Designing a minibinder for a response regulator receiver domain

The binder covers a helical surface and its neighbouring loops on a response regulator receiver domain-containing protein from Pseudozobellia. Here, hydrophobic side chains sit among many acidic ones and a few arginines. All structures and binding outcomes below are computed, and none has been measured.

The target sequence is: MRELLTDICIIDDDAISVFGLKRGLKKLYPSKDLDPVVFENGLDALEDFEQRRRDGQKLPTIIFIDLNMPVLGGWEFMDEFSNSHPSKETWPEIFIMSSSINPDDHEKARFYGLEGHYLTKPVNKETLEKVLPKAGRP

The 94-residue starting binder is: QPLPEELTQAEAAAAAKRVEAEGRSTYLFDAKVDEDGNNIATSQRRLSAEEVARLDAFAVPGEKLFVFVGGRTYEYVDGVARVVPKSQRLRSAR

The predicted pose of the binder on its target:
Amino acid sequence: MRELLTDICIIDDDAISVFGLKRGLKKLYPSKDLDPVVFENGLDALEDFEQRRRDGQKLPTIIFIDLNMPVLGGWEFMDEFSNSHPSKETWPEIFIMSSSINPDDHEKARFYGLEGHYLTKPVNKETLEKVLPKAGRP
Amino acid sequence: QPLPEELTQAEAAAAAKRVEAEGRSTYLFDAKVDEDGNNIATSQRRLSAEEVARLDAFAVPGEKLFVFVGGRTYEYVDGVARVVPKSQRLRSAR
């Protein structure tokens, strides 16, 4: 059984957003050597996960995914991911990142069982502190 | 089982039909090449298996055509879809 922060995946095409998220994680867990894998779209992430399956490797322990990406957006990713991995017991912890509060997006999050996993950008230490475990913090 | 590295248009359509039965989608991307040689996506859309059988109809002069099906991305050229190497993967516009 792997700890939550063992294999972190970030799916976001905005380098500034990715930098802020990495910085927030480092501030929250300064003694951990966190090395998130970053994909700039949902397509690259899905291909990586398929390769992991072929190689007998596990999915990430946690995913942060942005909703608005031009190649494969967050909801297209969730649709493809959920249908290719129907056993939710094997899922990473998944957090949705969005620049705005949209009722339709909150309804979609509920559909995937991601209530409370909806993060409004900018995602920083304060945002992460509310949803990530207290263990391992100073 | 992974799809082959090379597919005919008919084989791609058959793969699209199989993933539809699993509730999964097939995506089409148009792309242009930037000054550095990167493939930059200019549009995307979901395709039905019937539409994948007619990929030549979606060709746009001066742009490349990519198809995502079964967890793999292919570049489609003149009736043949070939798996895209890492160095040629689609990227977002800046």

Aromatic side chains on the binder's strands rest on target Leu43, Leu46 and Leu72, while binder arginines pair with the target's acids. Each trial mutates the parent sequence, meaning the best binder so far, and only an improvement is carried forward.

Binder loop residue Pro2 rests on target Arg54, and Leu90, in another loop, grazes target Asn41 and Leu43. Would P2V+L90I outcompete the parent sequence? Plausibly not; they are predicted to be evenly matched. Valine keeps the Arg54 contact and isoleucine adds only a faint touch on target Val71, so little seems to change.

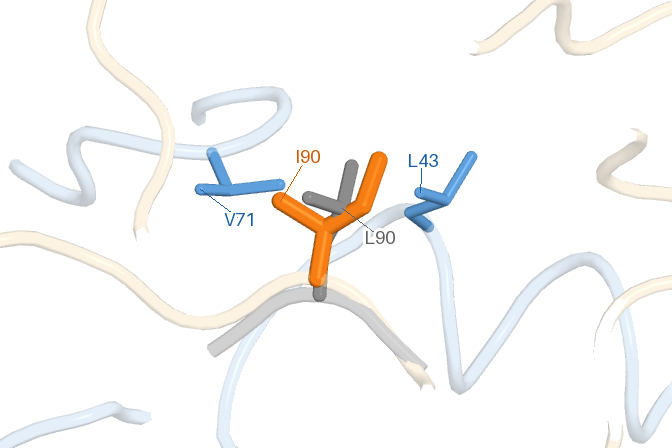
L90I is shown near target Leu43 and Val71, with the old side chain gray, the new one orange and target residues blue. Throughout, dashed lines are the polar contacts of just the one model drawn; a bond that most other predictions lack is treated as absent in the text.

On the binder's second strand, Tyr27 lies against target Leu72 and Glu76. In its loops, Gly71 skims target Glu47 and Glu50, and Arg91 forms a salt bridge with target Glu40. What is the consequence of Y27H+G71N+R91D? Greatly reduced binding is predicted. The binder cannot be placed reliably, so its new contacts are unknown. Shrinking an aromatic ring, crowding a glycine site and turning an acid toward Glu40 could each contribute.

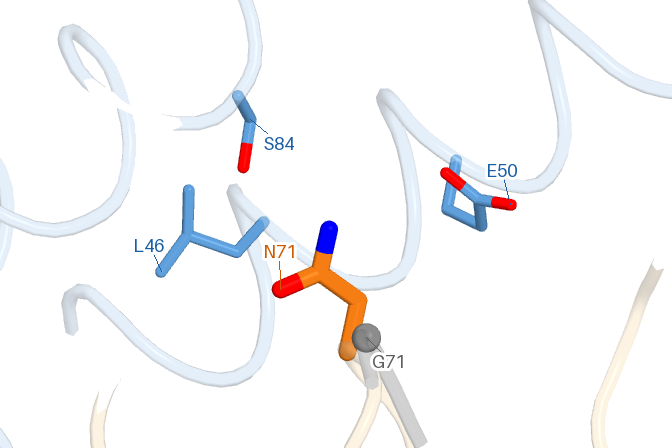
G71N is shown with target Leu46, Glu50 and Ser84.

Binder loop residue Ser25 makes a backbone hydrogen bond to target Glu80, while Phe68, on the fourth strand, meets target Leu43, Leu46 and Glu80. Does S25R+F68Y make it bind better? No, predicted binding stays about the same. Arginine keeps the backbone bond and pairs with target Asp79, and tyrosine additionally reaches target Glu47. The cost of drawing polar groups out of water may offset these extra contacts.

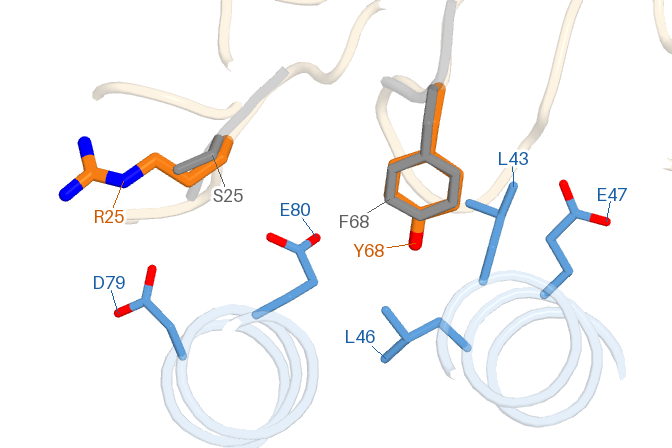
S25R and F68Y are shown with target Leu43, Leu46, Glu47, Asp79 and Glu80.

In the binder's tail, Leu90 lightly touches target Asn41 and Leu43, and Ser92 sits against target Pro70. Should L90Y+S92V count as a gain of binding? No, a large loss is predicted. Both new side chains reach target Val71, and binder Ser25 and Tyr27 gain hydrogen bonds to target Glu80. But binder Arg24 loses its salt bridge to Glu80 and its packing there and on target Asn83. A bulkier tail may shift the binder at the expense of a more valuable contact.

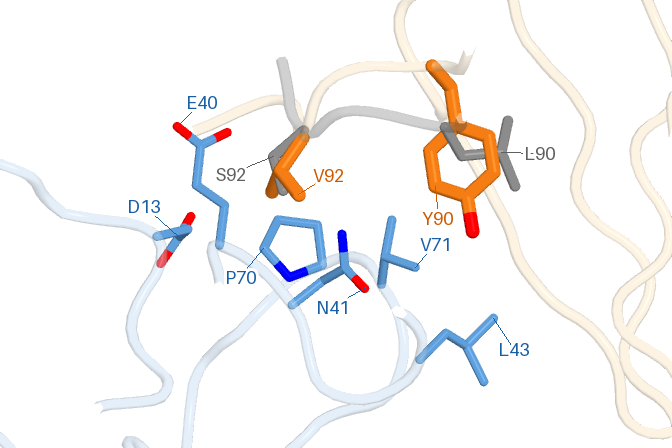
L90Y and S92V are shown with target residues including Leu43, Pro70 and Val71.

Binder Arg72, on the fifth strand, lies near the like charge of target Arg54. In the tail, Arg89 pairs with target Glu47 and Ser92 meets target Pro70. What does R72N+R89S+S92P do to binding? It is predicted to weaken it greatly. Asparagine removes the repulsion, and proline contacts target Asp13, Pro70 and Val71, but the new Ser89 only brushes target Asp44. The missing salt bridge is a plausible cause, though it is not tested alone.

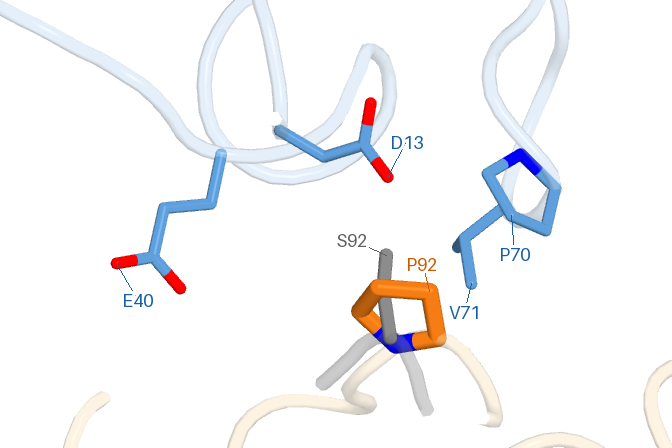
S92P is shown with target Asp13, Glu40, Pro70 and Val71.

Binder Pro2 touches target Arg54, Glu22 in the first helix grazes target Asn83, and Arg46 on the third strand pairs with target Asp79. Would P2W+E22I+R46N beat the parent sequence? Probably not; the predictions are about level. Tryptophan spreads across target Glu50, Gln51 and Arg54, isoleucine still grazes Asn83, and binder Arg24 gains a hydrogen bond to target Ser84. Asparagine gives up the Asp79 bridge, which either matters little or is compensated by these gains.

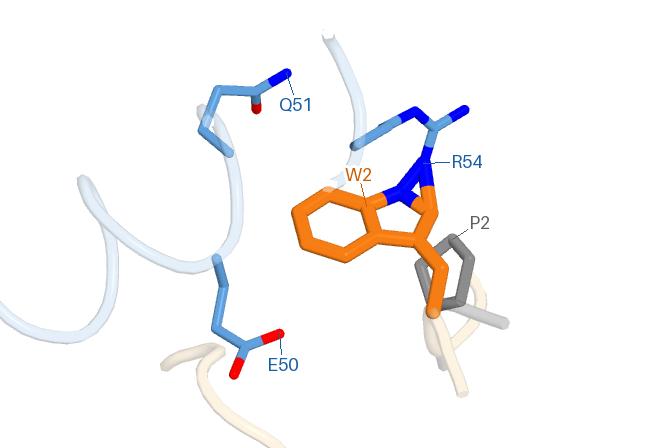
P2W is shown with target Glu50, Gln51 and Arg54.

Recall that binder Glu22 lies by target Asn83, Ser25 bonds to target Glu80, and Phe68 covers target Leu43, Leu46 and Glu80. What follows from E22A+S25D+F68Y? Reduced binding is expected. Aspartate keeps the backbone bond but brings negative charge beside target Asp79 and Glu80, and tyrosine now meets only target Leu43 and Glu47. Since F68Y is tolerated alongside S25R, charge repulsion is the likelier explanation.

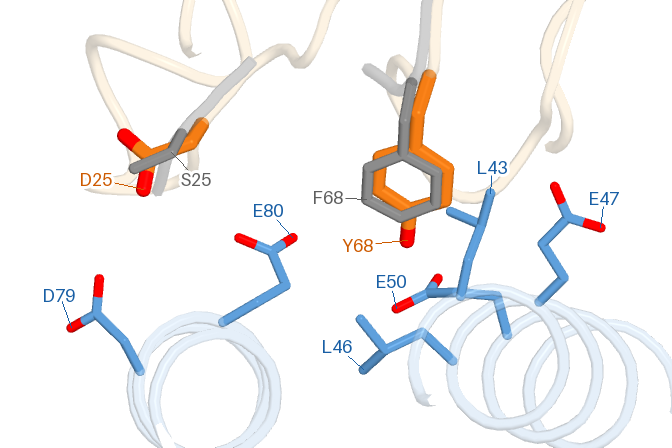
S25D and F68Y are shown with target residues including Leu43, Glu47, Asp79 and Glu80.

Binder Gln44, on the third strand, only skims target Pro70, Val71, Leu72 and Glu76. Binder Glu5, in a loop, and Tyr76, on the fifth strand, make no lasting target contact. Does E5D+Q44R+Y76L improve binding? Yes, predicted binding goes up, and this becomes the parent sequence. The new Arg44 forms a salt bridge with target Glu76 and a hydrogen bond to the backbone of target Val71. Binder Leu3 gains a backbone hydrogen bond to target Arg54, while binder Arg46 and Arg91 lose their salt bridges. Arginine's reach and charge plausibly suit this acidic spot, and the other new residues stay off the target, but the gain belongs to the three mutations together.

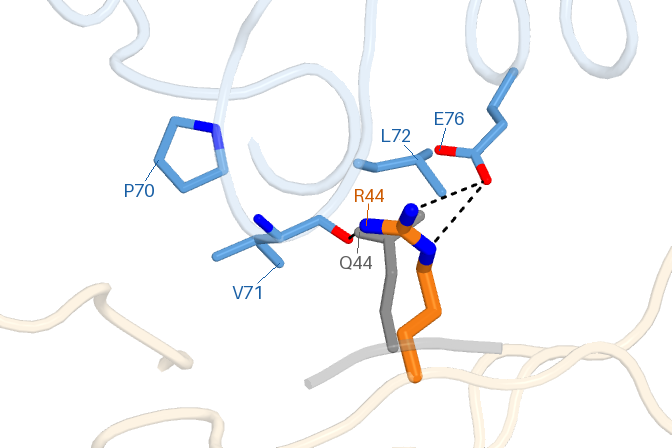
Q44R is shown with target Pro70, Val71, Leu72 and Glu76.

Binder Ala12 and Phe58 sit in the first and second helices, and Lys32 on the second strand, none in steady contact with the target. Is A12L+K32R+F58E a gain-of-binding variant? No, it is predicted to lose heavily. The replacements also stay off the target, so contacts do not explain the result.

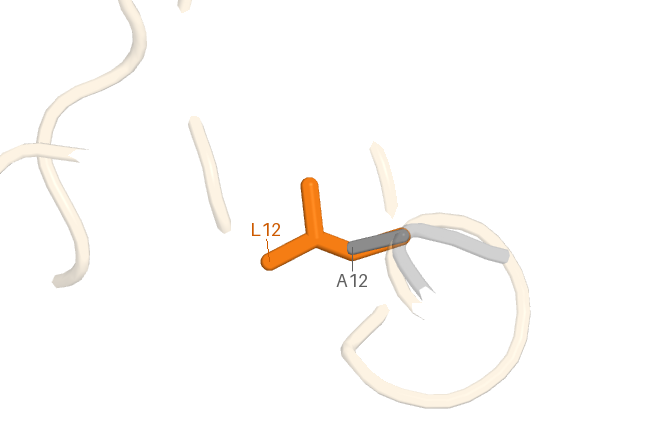
A12L is shown, with no target residue close enough to draw.

Binder loop residue Arg24 pairs with target Glu80 and lies against Asn83 and Ser84, though near target Arg53. Binder Arg46 now only brushes target Glu76 and Asp79, and binder Gly71 skims target Leu46 and nearby glutamates. How does R24D+R46H+G71H affect binding? It weakens sharply in the prediction. The new Asp24 and His71 both hydrogen-bond to target Ser84, but the aspartate faces the like charge of Glu80, and His46 has no stable partner. His71 presses on target Leu46, Glu50 and Glu80, while binder Phe68 loses its Glu80 contact. Charge reversal and crowding may both be responsible.

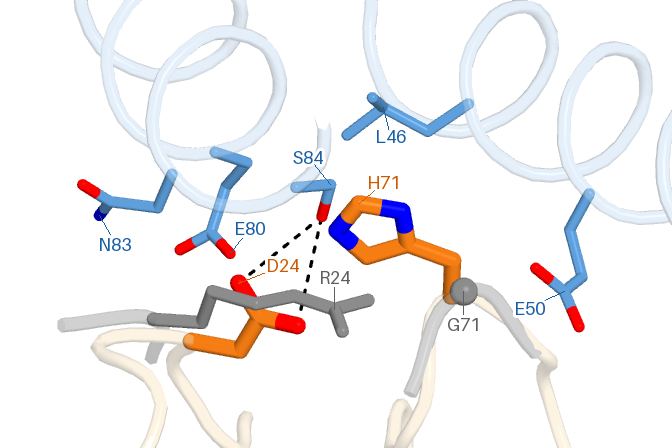
R24D and G71H are shown with target Leu46, Glu50, Glu80, Asn83 and Ser84.

Neither binder Lys32 nor the tail residue Ala93 holds on to the target. Would K32R+A93P outcompete the parent sequence? No, it is expected to lose. Proline settles on target Pro70, binder Arg44 bonds to that residue's backbone, and binder Arg46 regains its bridge to target Asp79. Binder Leu3 loses its bond to target Arg54, but this mixed exchange does not clearly explain the decline.

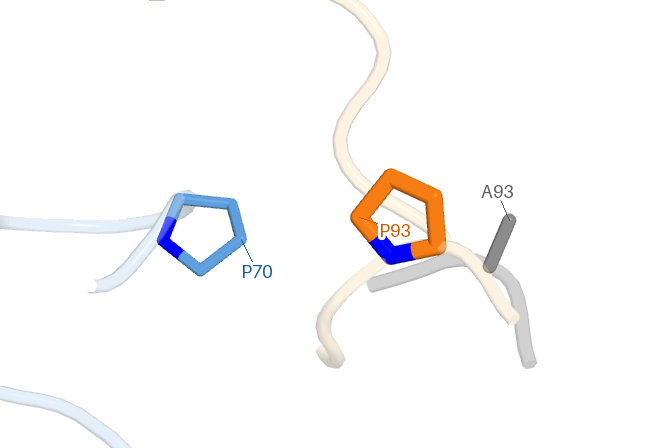
A93P is shown with target Pro70.

Binder Thr26, in a loop, and Val77, on the fifth strand, also lack steady target contacts. Does T26V+V77R make the binder hold on better? Yes, predicted binding rises, and both mutations join the parent sequence. Neither new side chain engages the target, but binder Ser25 gains a hydrogen bond to target Asp79, and binder Tyr27 renews its packing on target Glu76. Valine may help position these two neighbours, while arginine may suit the target's acidic surface from a distance. The trial cannot separate these effects.

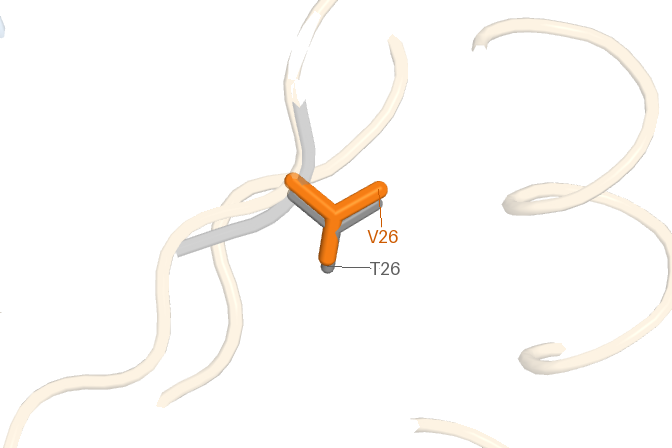
T26V is shown, with no target residue within drawing range.

Binder loop residue Glu35, like Phe58, has no regular partner on the target. Should E35A+F58E be considered a gain? No, it loses binding in the prediction. Neither replacement finds a partner either, leaving no direct explanation at the interface.

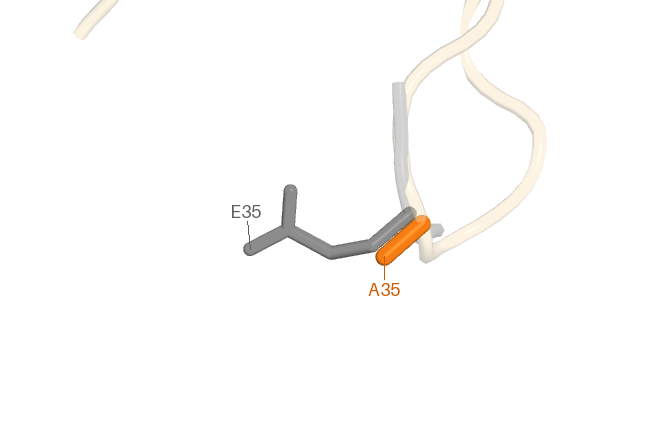
E35A is shown, with no target residue near enough to include.

Binder Glu51 and Phe58 share the second helix and, like Ala93, make no persistent target contact. What does E51Q+F58E+A93P do? It greatly weakens predicted binding. None of the new residues engages the target, not even the proline this time, so any cause is probably indirect.

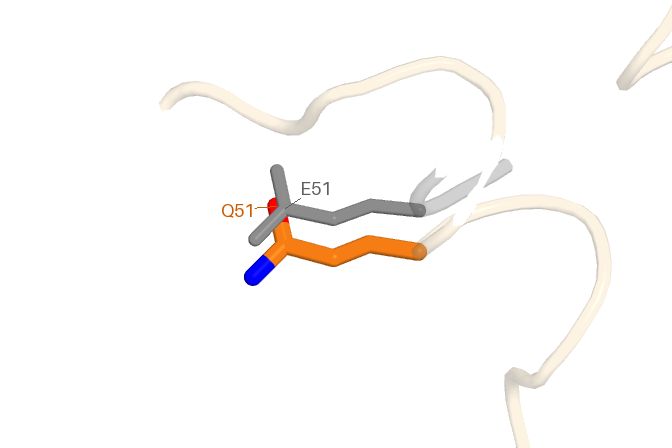
E51Q is shown, with the target too distant to draw.

Would K32R+F58E, changing just these two noncontacting binder positions, win against the parent sequence? No, it is predicted to fall behind. Neither new residue holds the target, although binder Leu90 gains contact with target Val71. Every variant carrying F58E fares worse, suggesting that the phenylalanine supports the binder's own fold, though the mutation is never made alone.

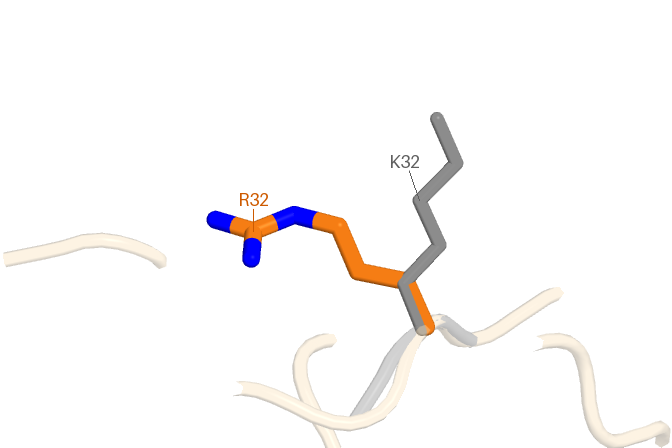
K32R is shown, with no target residue close enough to appear.

On the binder's third strand, Ala41 grazes target Val71, and Arg44 bonds to target Val71 and Glu76. Binder Leu76 stays off the target. What is the binding consequence of A41P+R44M+L76F? A large reduction is predicted. Proline rests on target Val71, methionine meets target Leu72, and phenylalanine finds no partner. The arginine's salt bridge and hydrogen bond vanish, as do the contacts of binder Ser25 with target Asp79 and binder Tyr27 with target Glu76. Hydrophobic packing seems a poor substitute for those polar bonds, and proline may also distort the strand.

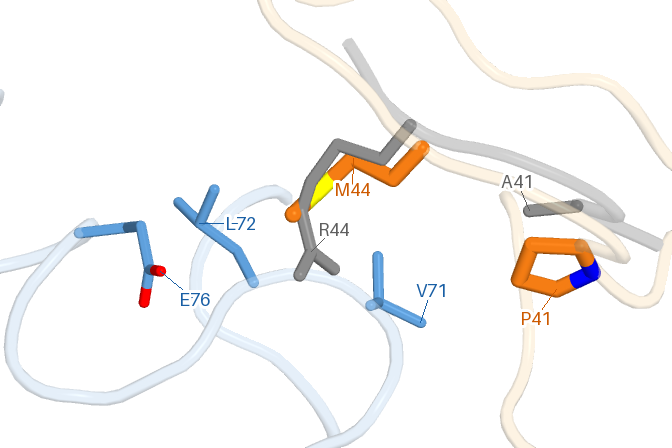
A41P and R44M are shown with target Val71, Leu72 and Glu76.

The best design overall carries E5D+T26V+Q44R+Y76L+V77R. It has a confidently modelled interface and is predicted to bind better than the start.

Its sequence is: QPLPDELTQAEAAAAAKRVEAEGRSVYLFDAKVDEDGNNIATSRRRLSAEEVARLDAFAVPGEKLFVFVGGRTYELRDGVARVVPKSQRLRSAR

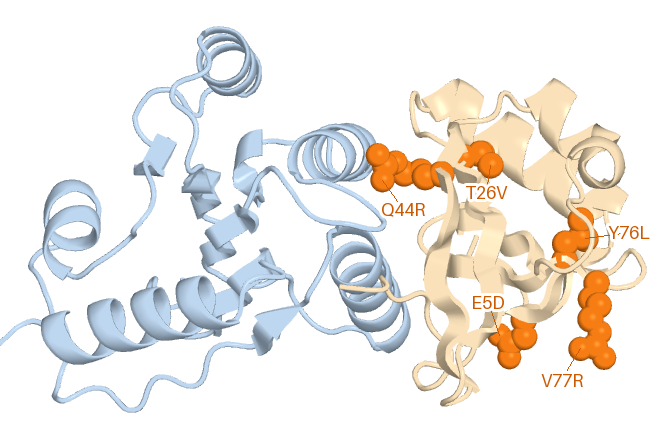
The whole final complex is shown with the target pale blue, the binder pale orange and side chains that differ from the start as orange spheres.

What, then, does this target want from a binder? The predictions favor aromatic side chains at binder positions 27, 29 and 68, covering target Leu43, Leu46, Val71 and Leu72. Around them, they favor arginines at binder positions 24, 44 and 89, paired with target Glu80, Glu76 and Glu47 respectively. Backbone hydrogen bonds from binder Leu3, Gly23, Ser25 and Thr73 add to this, and the small polar side chains of the last two reach target Asp79 and Glu47.

The predictions disfavor acids at binder positions 24 and 25, and giving up the three paired arginines even when new packing appears. They also suggest caution about enlarging binder Gly71, adding bulk to the tail or putting a charge in place of binder Phe58. Because every trial combines mutations, each of these preferences remains an inference.